# Designing a minibinder against an iron-chelator utilization protein

The target was an iron-chelator utilization protein from Enterobacterales, possibly a single domain of it.

Target sequence: MGDKLVIGGPRGSLVVPEDYAWQLYVCDESGMPALRRRLLGLRQLPARPQVAAIVTIADASYKDYLADLDGFNIEWVVGHNPAFVAERLAQVKVPAEDYFIWLTGEGAVVKSLLARFEDESIDQQLVRSQAYWHSK

Starting binder sequence: QPSETYYIDIEIDEDGTLDISIETNDGIIMEIEYDLEEETVEDFMEAVRFLMKRLIKSGEPDPDFNESEIVKKFKDLLQ

Computed backbone of the complex, before any changes:
Amino acid sequence: MGDKLVIGGPRGSLVVPEDYAWQLYVCDESGMPALRRRLLGLRQLPARPQVAAIVTIADASYKDYLADLDGFNIEWVVGHNPAFVAERLAQVKVPAEDYFIWLTGEGAVVKSLLARFEDESIDQQLVRSQAYWHSK
Amino acid sequence: QPSETYYIDIEIDEDGTLDISIETNDGIIMEIEYDLEEETVEDFMEAVRFLMKRLIKSGEPDPDFNESEIVKKFKDLLQ
Repeated sequence: MGDKLVIGGPRGSLVVPEDYAWQLYVCDESGMPALRRRLLGLRQLPARPQVAAIVTIADASYKDYLADLDGFNIEWVVGHNPAFVAERLAQVKVPAEDYFIWLTGEGAVVKSLLARFEDESIDQQLVRSQAYWHSK
Repeated sequence: QPSETYYIDIEIDEDGTLDISIETNDGIIMEIEYDLEEETVEDFMEAVRFLMKRLIKSGEPDPDFNESEIVKKFKDLLQ
């Protein structure tokens, strides 16, 4: 087991170690600002980790927000279809160690996508999720 | 898509959680919750802007809607 995830901070900061070799991010528009901040930090590292991000957006114009981060592997999905994203996640192969997974967005979607990572081989301390909003 | 009027209620509860409820004449359609101890104010405001933009593109909200006024109200609440 690598470094433990540290959550918390007095000014709304979450301290998550950046040196996991393999990192997966899944979010909708509401998670793009946090993703941007995270990727900017990862870009500063002497050895860049292997990163994949799946970002669901209402339309292609949202890509402009992360255009300067196209050096990372960002998969854009136009349309908010959780089943489509879940199918993509079923194809993901999580390494045995040294990984970090972060899911953010609408609460029901995040909950449904987390099912992919409820495998006994997945260390739940390396999986983070946050529901930023709830559709009613 | 027909035009809709959106009503926006912004509250900070006693635990410091910021709650935004967006409502039409038919009821609440979106609730945004942010723990200001876990996220920066800047990231939160950008997320709100994206969610409002998404809402506008999925419908035709009241043309009086002003994202800048939401940001200003939020800053005033945090002082």

All structures and binding effects described here were predicted by computation, and none was measured in a laboratory.

## The strand pairing and the neighboring helix

The first design carried E33S, in strand 3 of the binder, where E33 made a backbone-to-backbone hydrogen bond with the target's Y132. Predicted binding was essentially unchanged, and the starting sequence remained the parent. S33 made the same bond, probably because pairing through the main chain asks little of the side chain.

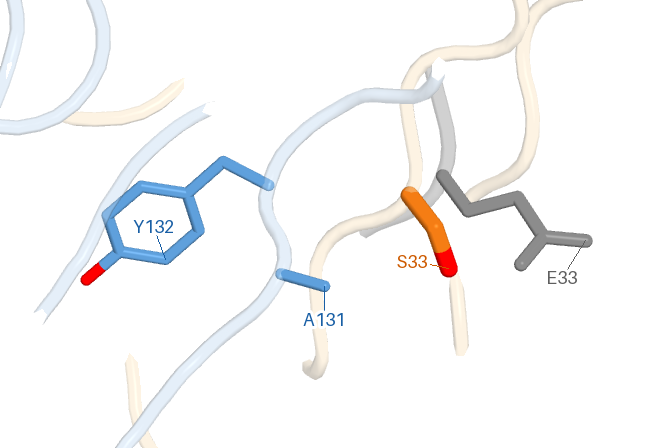
E33S beside the target's A131 and Y132, with the old side chain in gray, the new one in orange and the target's residues in blue. Here and below, any dashes link polar atoms that lie close in one sampled model; the discussion ignores those that don't recur across predictions.

The next design combined E37N, F50L and L55H. The binder's loop residue E37 had grazed the target's G9, R11 and S13. In helix 1, F50 had rested against the target's E29, M32, P33, Y62 and Y65, while L55 had no lasting contact. Predicted affinity rose, and this design became the parent sequence. L50 touched just P33 and Y62, N37 brushed the target's G12, and H55 made no consistent contact. The smaller leucine may have seated the helix more comfortably, but no mutation could be credited individually.

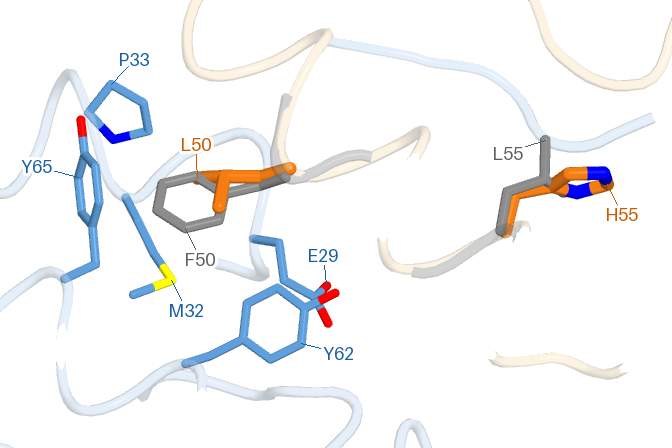
F50L and L55H, shown with the target's E29, M32, P33, Y62 and Y65.

I29V, E33Y and K57E followed. The binder's I29 and E33 had paired through their backbones with the target's K136 and Y132, and K57, in helix 1, had no stable partner in this parent. Predicted binding was reduced, so the parent sequence was kept. The variant had no reliable bound arrangement from which to read contacts. One possibility was repulsion between E57 and the target's D59, with which K57 had formed a salt bridge in the starting design.

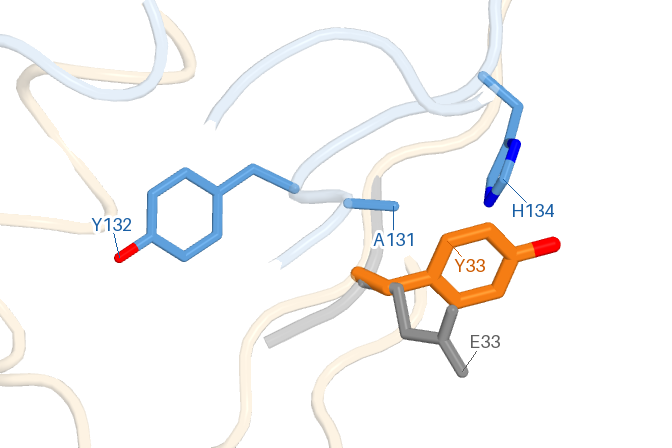
E33Y overlaid on the parent's pose, near the target's A131, Y132 and H134.

The single mutation I32A shortened a strand 3 side chain that lay against the target's W133. Predicted affinity fell, and the mutation was dropped. A32 still reached W133, but the binder shifted, gaining some helix contacts while its E38 lost a salt bridge to the target's R128. The bulk of isoleucine probably helped hold the binder in position against the tryptophan.

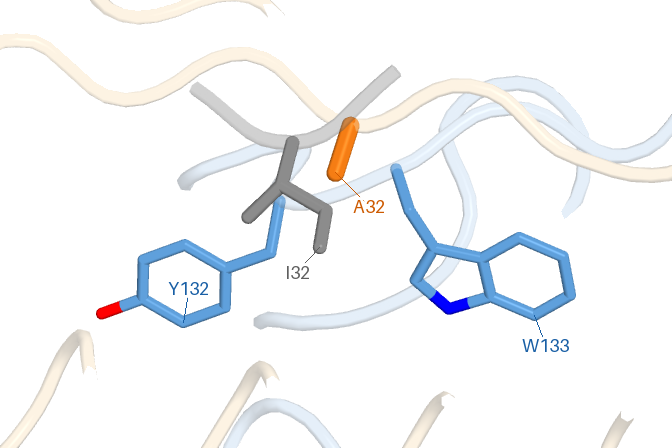
I32A next to the target's Y132 and W133.

## The helix 1 arginine and the strand edge

R54Y replaced an arginine in the binder's helix 1. On the target, R54 had formed salt bridges with D28 and E29, a backbone hydrogen bond with Y62 and a hydrogen bond with H80, and it had leaned on H80 and W133. Predicted affinity fell sharply, leaving the parent sequence in place. No dependable complex emerged. Tyrosine can pack against rings but has no positive charge, so it probably could not satisfy this acidic site as the long, flexible arginine had.

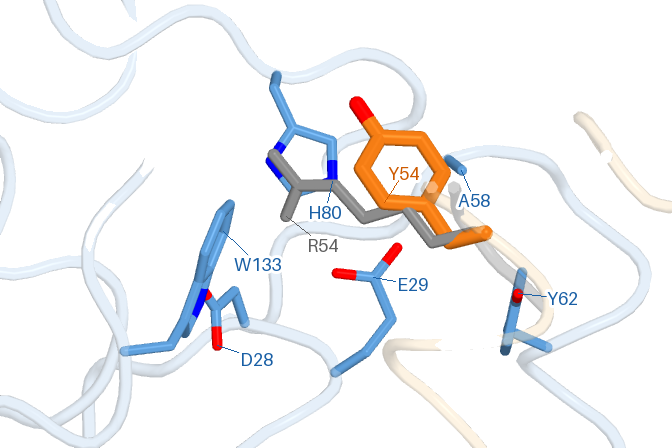
R54Y among the target's D28, E29, A58, Y62, H80 and W133.

Another design brought together I29V, E31T and L78F. In the binder's strand 3, I29 had paired with the backbone of the target's K136. E31 had paired with the target's H134 and also lay along K136, forming a salt bridge with it. L78, in helix 2, had no regular target contact. Predicted binding was reduced, and the design was set aside. Both backbone bonds survived, but T31 lacked the side-chain contacts with K136. That loss may have contributed, although the other mutations could also have been responsible.

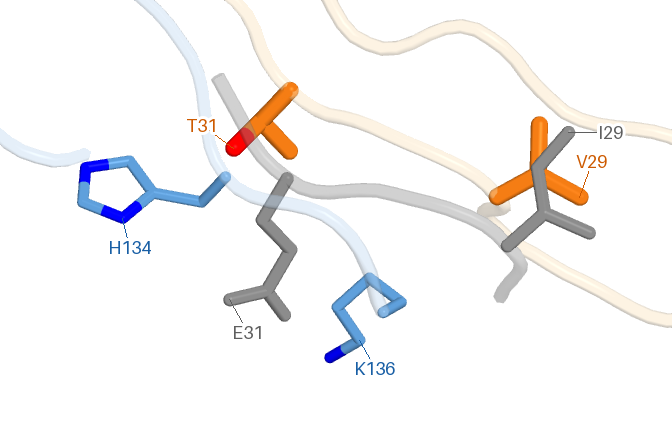
E31T and I29V alongside the target's H134 and K136.

I29D, N37Q and E46M were then tested together. The binder's I29 had supplied the backbone bond to the target's K136, N37 had skimmed the target's G12, and E46, in helix 1, had packed against the target's P33 and Y65. The result was a fall in predicted affinity, and the parent stayed. M46 kept the same neighbors, Q37 had no persistent contact, and D29 only grazed K136. Aspartate is poorly suited to strands and may have frayed the pairing, a loss that new contacts elsewhere, including the binder's E33 with the target's H134, apparently did not offset.

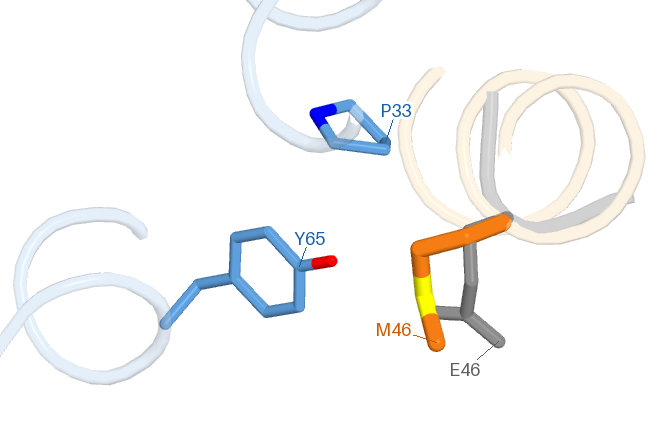
E46M with the target's P33 and Y65.

## Helix 1 and the loop before it

The next mutations were E38Y, D43W and L50R. The binder's loop residue E38 had made a salt bridge with the target's R128 and a hydrogen bond with Q130. D43, in helix 1, had touched the target's P33 and formed a salt bridge with R37, while L50 sat on P33 and Y62. Predicted binding was greatly reduced, and none was retained. The binder could not be placed with confidence. Removing acids that faced arginines and putting a charge on a largely nonpolar patch were both plausible causes.

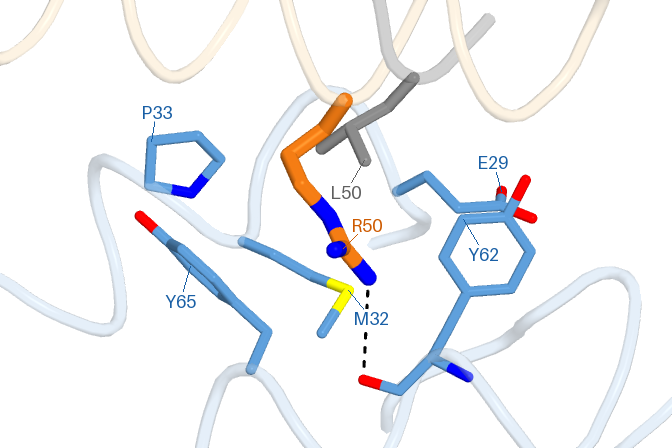
L50R near the target's E29, M32, P33, Y62 and Y65.

K57Q changed only the helix 1 lysine, which had no steady target partner in the parent. Predicted binding improved, and the design became the new parent sequence. Q57 formed a hydrogen bond with the target's Y62. The shorter, neutral amide, able both to donate and to accept hydrogen bonds, seemed to suit this edge of the site better than the mobile lysine had.

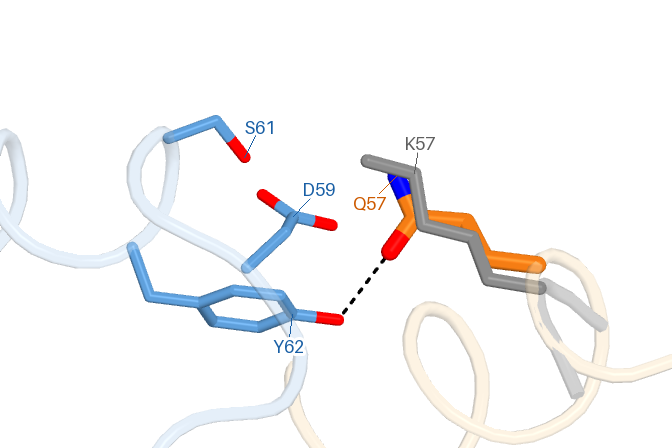
K57Q beside the target's D59, S61 and Y62.

I28E, I29Q and E39W came next. In the binder's strand 3, I28 had packed against the target's K136 and I29 had paired with its backbone. The loop residue E39 had formed a salt bridge with the target's R128, and had both hydrogen-bonded to and rested on Y132. Predicted affinity dropped steeply, so the parent was unchanged. No trustworthy pose was found. Tryptophan could not reproduce the salt bridge, and losing the strand-favoring isoleucines may also have loosened the binder's edge.

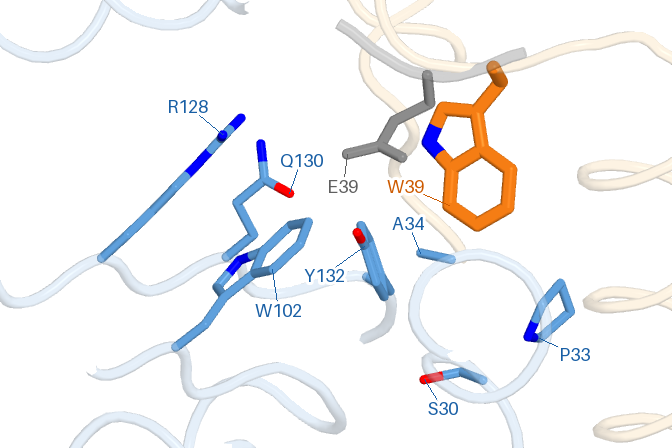
E39W amid the target's S30, P33, A34, W102, R128, Q130 and Y132.

A further design contained E31D, D43E and L51S. The binder's E31 had paired with the target's H134 and bridged to K136, D43 had packed on the target's P33 and R37 with a salt bridge to the latter, and L51, in helix 1, had covered the target's S30 and W133. Predicted binding was much reduced, and the design was discarded. Its placement on the target was uncertain. The acids kept their charge but changed their reach, and serine removed nonpolar surface beside W133; any of these could have mattered.

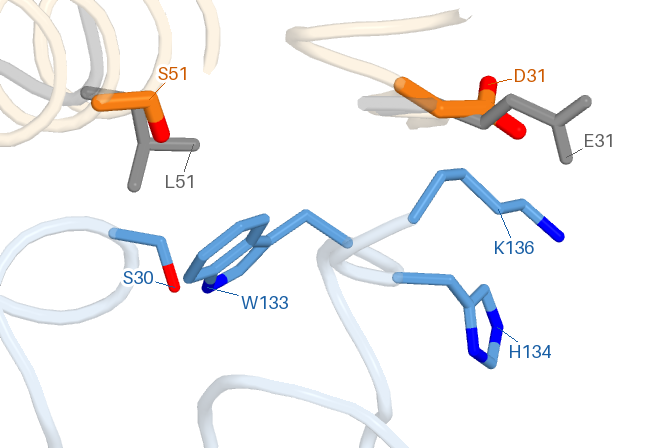
E31D and L51S overlaid on the parent's pose, with the target's S30, W133, H134 and K136.

## Around the target's P33 and R37

M30L, E33S and D43E were combined next. The binder's M30, in strand 3, had lain on the target's W133, E33 had paired with Y132, and D43 had met the target's P33 and R37. Predicted affinity fell, and the parent sequence stood. S33 and E43 preserved their predecessors' contacts, but L30 hardly reached W133. Despite some gains elsewhere, the binder's I29 and E31 lost their backbone bonds and I32 lost W133, suggesting that the strand had partly peeled away.

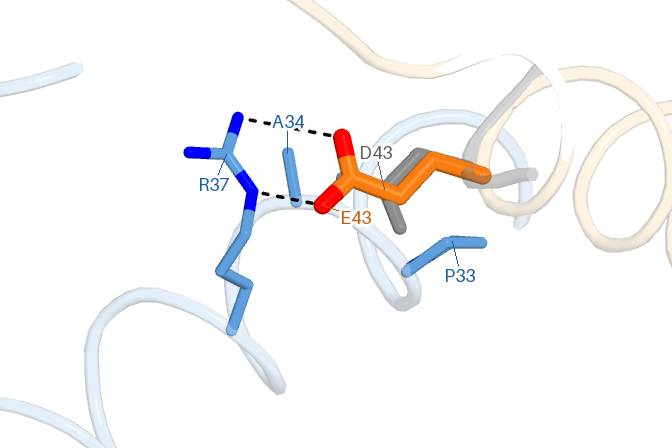
D43E, as part of the triple mutant, with the target's P33, A34 and R37.

D43E was then tested alone, again replacing the aspartate that packed on the target's P33 and R37 and formed a salt bridge with R37. Predicted binding was strongly reduced, and aspartate was kept. E43 retained all those contacts. Farther along the binder's helix, Q57 lost its hydrogen bond to the target's Y62, while K53 and R54 gained bonds to the target's S61 and D28. The longer side chain may have nudged the helix, but the contacts did not explain the size of the loss or why the preceding combination had suffered less.

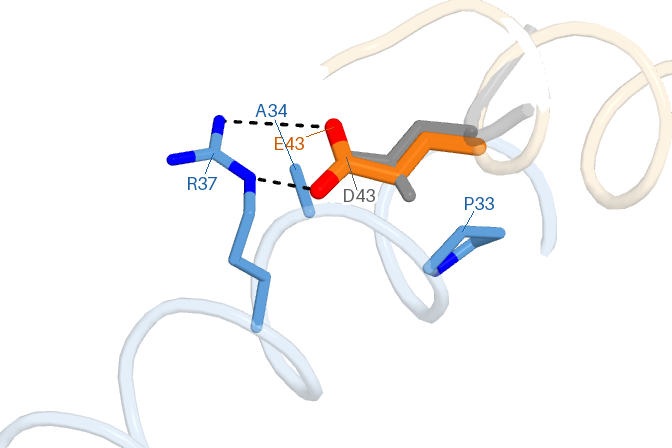
D43E alone, facing the target's P33, A34 and R37.

Another design joined Y34F, L50E and Q57N. The binder's Y34, in strand 3, had hydrogen-bonded to the backbone of the target's S30 and packed on Y132. L50 had touched the target's E29, P33, Y62 and Y65, and Q57 had bonded to Y62. A large fall in predicted affinity left the parent in place. No convincing complex was modelled. Phenylalanine lacked the bonding hydroxyl, asparagine had less reach, and glutamate put a negative charge near the target's E29, so several explanations remained open.

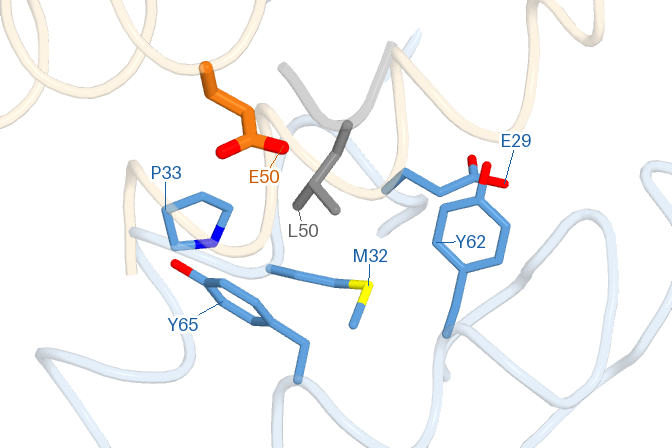
L50E overlaid on the parent's pose, among the target's E29, M32, P33, Y62 and Y65.

The following design carried N37T, E42Q and E46H. The binder's N37 had brushed the target's G12, E42 in helix 1 had grazed the target's R37, and E46 had rested on P33 and Y65. Predicted binding was markedly reduced, and the mutations were not carried forward. H46 kept its neighbors, T37 skimmed the target's R11, and Q42 had no lasting contact. The binder moved, costing E38 its salt bridge to the target's R128 and E39 its contacts with Y132. Removing negative charge near the target's R37 may have unsettled this end of the interface.

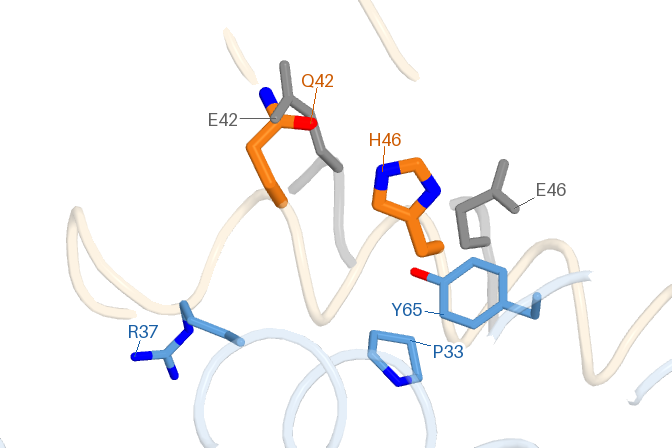
E46H and E42Q with the target's P33, R37 and Y65.

E33D, D43P and L51F were introduced together. The binder's E33 had paired with the target's Y132, D43 had engaged the target's P33 and R37, and L51 had packed on the target's S30 and W133. Predicted affinity fell a long way, and the parent was retained. The prediction settled on no clear pose. Proline removed the charge facing R37 and could have distorted the helix, though a strand aspartate or a bulkier residue at 51 might also have interfered.

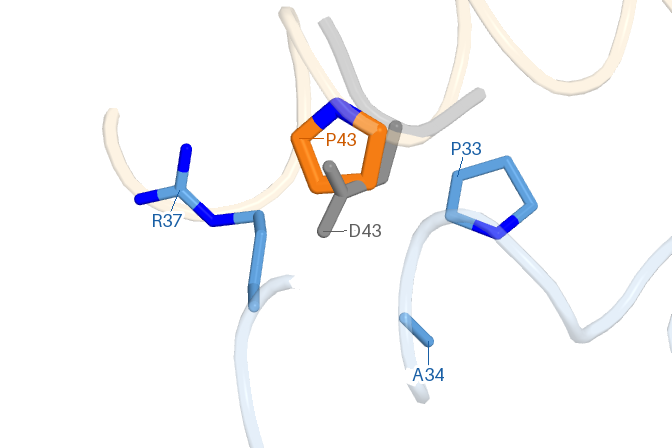
D43P near the target's P33, A34 and R37.

## The target's Y132 and W133 and their surroundings

D19S, M30L and P61I made up the next design. The binder's M30 had packed on the target's W133, whereas D19 in strand 2 and P61 in a loop had no consistent target contact. Predicted affinity rose substantially, making this the parent sequence. L30 packed on W133, and S19 and I61 still had no steady partners. The binder's K53, H55 and Q57 gained contacts with the target's S61, W133 and D59, respectively, while E31 lost its side-chain hold on K136. The mutations may have adjusted the binder's own fold and seated the helix better. M30L could not be given the credit, having also appeared in a design with reduced predicted binding.

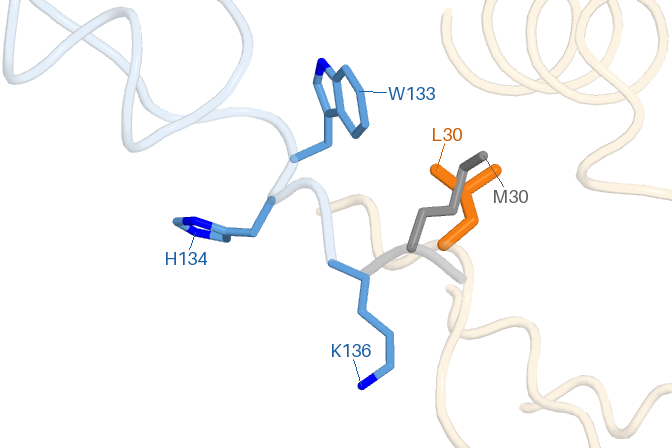
M30L beside the target's W133, H134 and K136.

I32G, E42A and D43I were tried on this parent. The binder's I32 had rested on the target's W133, E42 had lightly touched the target's R37, and D43 had packed on P33 and R37 with a salt bridge to the arginine. Predicted binding was severely reduced, and the parent stayed. G32 only grazed the target's Y132, A42 had no stable contact, and I43 packed on the target's P33, A34 and R37 without a salt bridge. The binder shifted, its E39 took up R37, and E33, Y34 and E38 lost hydrogen bonds. As with I32A, lost bulk at 32 probably contributed, here alongside lost charge at 43.

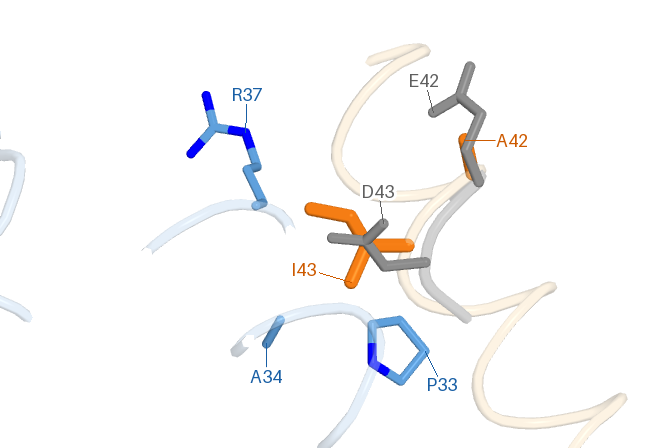
D43I and E42A with the target's P33, A34 and R37.

Y34M replaced the binder tyrosine that hydrogen-bonded to the backbone of the target's S30 and lay against Y132. Predicted affinity fell, and tyrosine was kept. M34 still packed on Y132 but could not make the hydrogen bond. Although the binder's L50 gained contact with the target's E29, I32 lost W133 and T40 lost its hydrogen bond to the target's R37. The rigid ring and its hydroxyl together probably helped fix the strand in place.

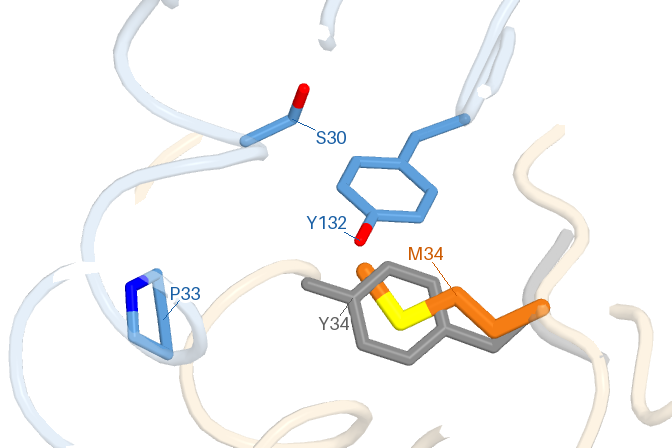
Y34M among the target's S30, P33 and Y132.

## The interface as a whole

The best design carried D19S, M30L, E37N, F50L, L55H, K57Q and P61I. Its predicted binding was greatly improved over the starting design, and its interface was modelled with confidence.

Final binder sequence: QPSETYYIDIEIDEDGTLSISIETNDGIILEIEYDLNEETVEDFMEAVRLLMKRHIQSGEIDPDFNESEIVKKFKDLLQ

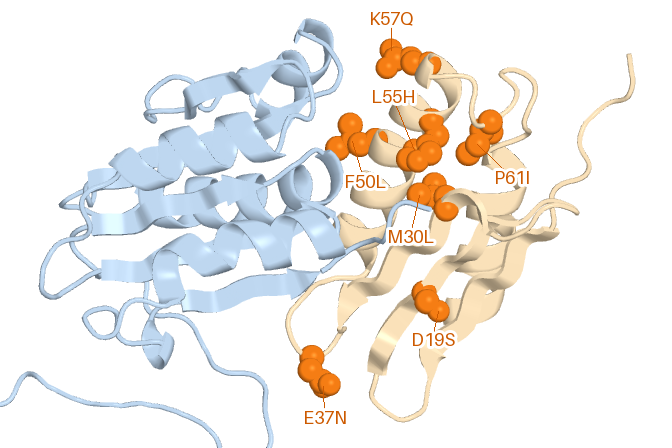
The whole final complex, with the target in pale blue, the binder in pale orange and the side chains that differ from the start as orange spheres.

The predictions favored a binder strand paired with the target's Y132 and H134 through the backbones of positions 33 and 31, with serine serving as well as glutamate at 33. They favored substantial nonpolar side chains around the target's W133, supplied by the binder's L30, I32 and L51, and a tyrosine at 34 that could both pack and hydrogen-bond.

Along helix 1, they favored a short aspartate at 43 facing the target's R37, arginine at 54 by the target's E29 and H80, and glutamine at 57 by the target's D59 and Y62. Leucine at 50, on the target's P33, Y62 and Y65, and the loop glutamates 38 and 39, facing the target's R128, were also part of the favored interface, although they were only ever changed in combinations.

The clearest things to avoid, according to the predictions, were shrinking the binder's I32, replacing Y34 with methionine, lengthening D43 and exchanging R54 for tyrosine. Designs that put a charge at 50 or removed the acids facing the target's arginines also fared poorly, though other mutations accompanied those changes.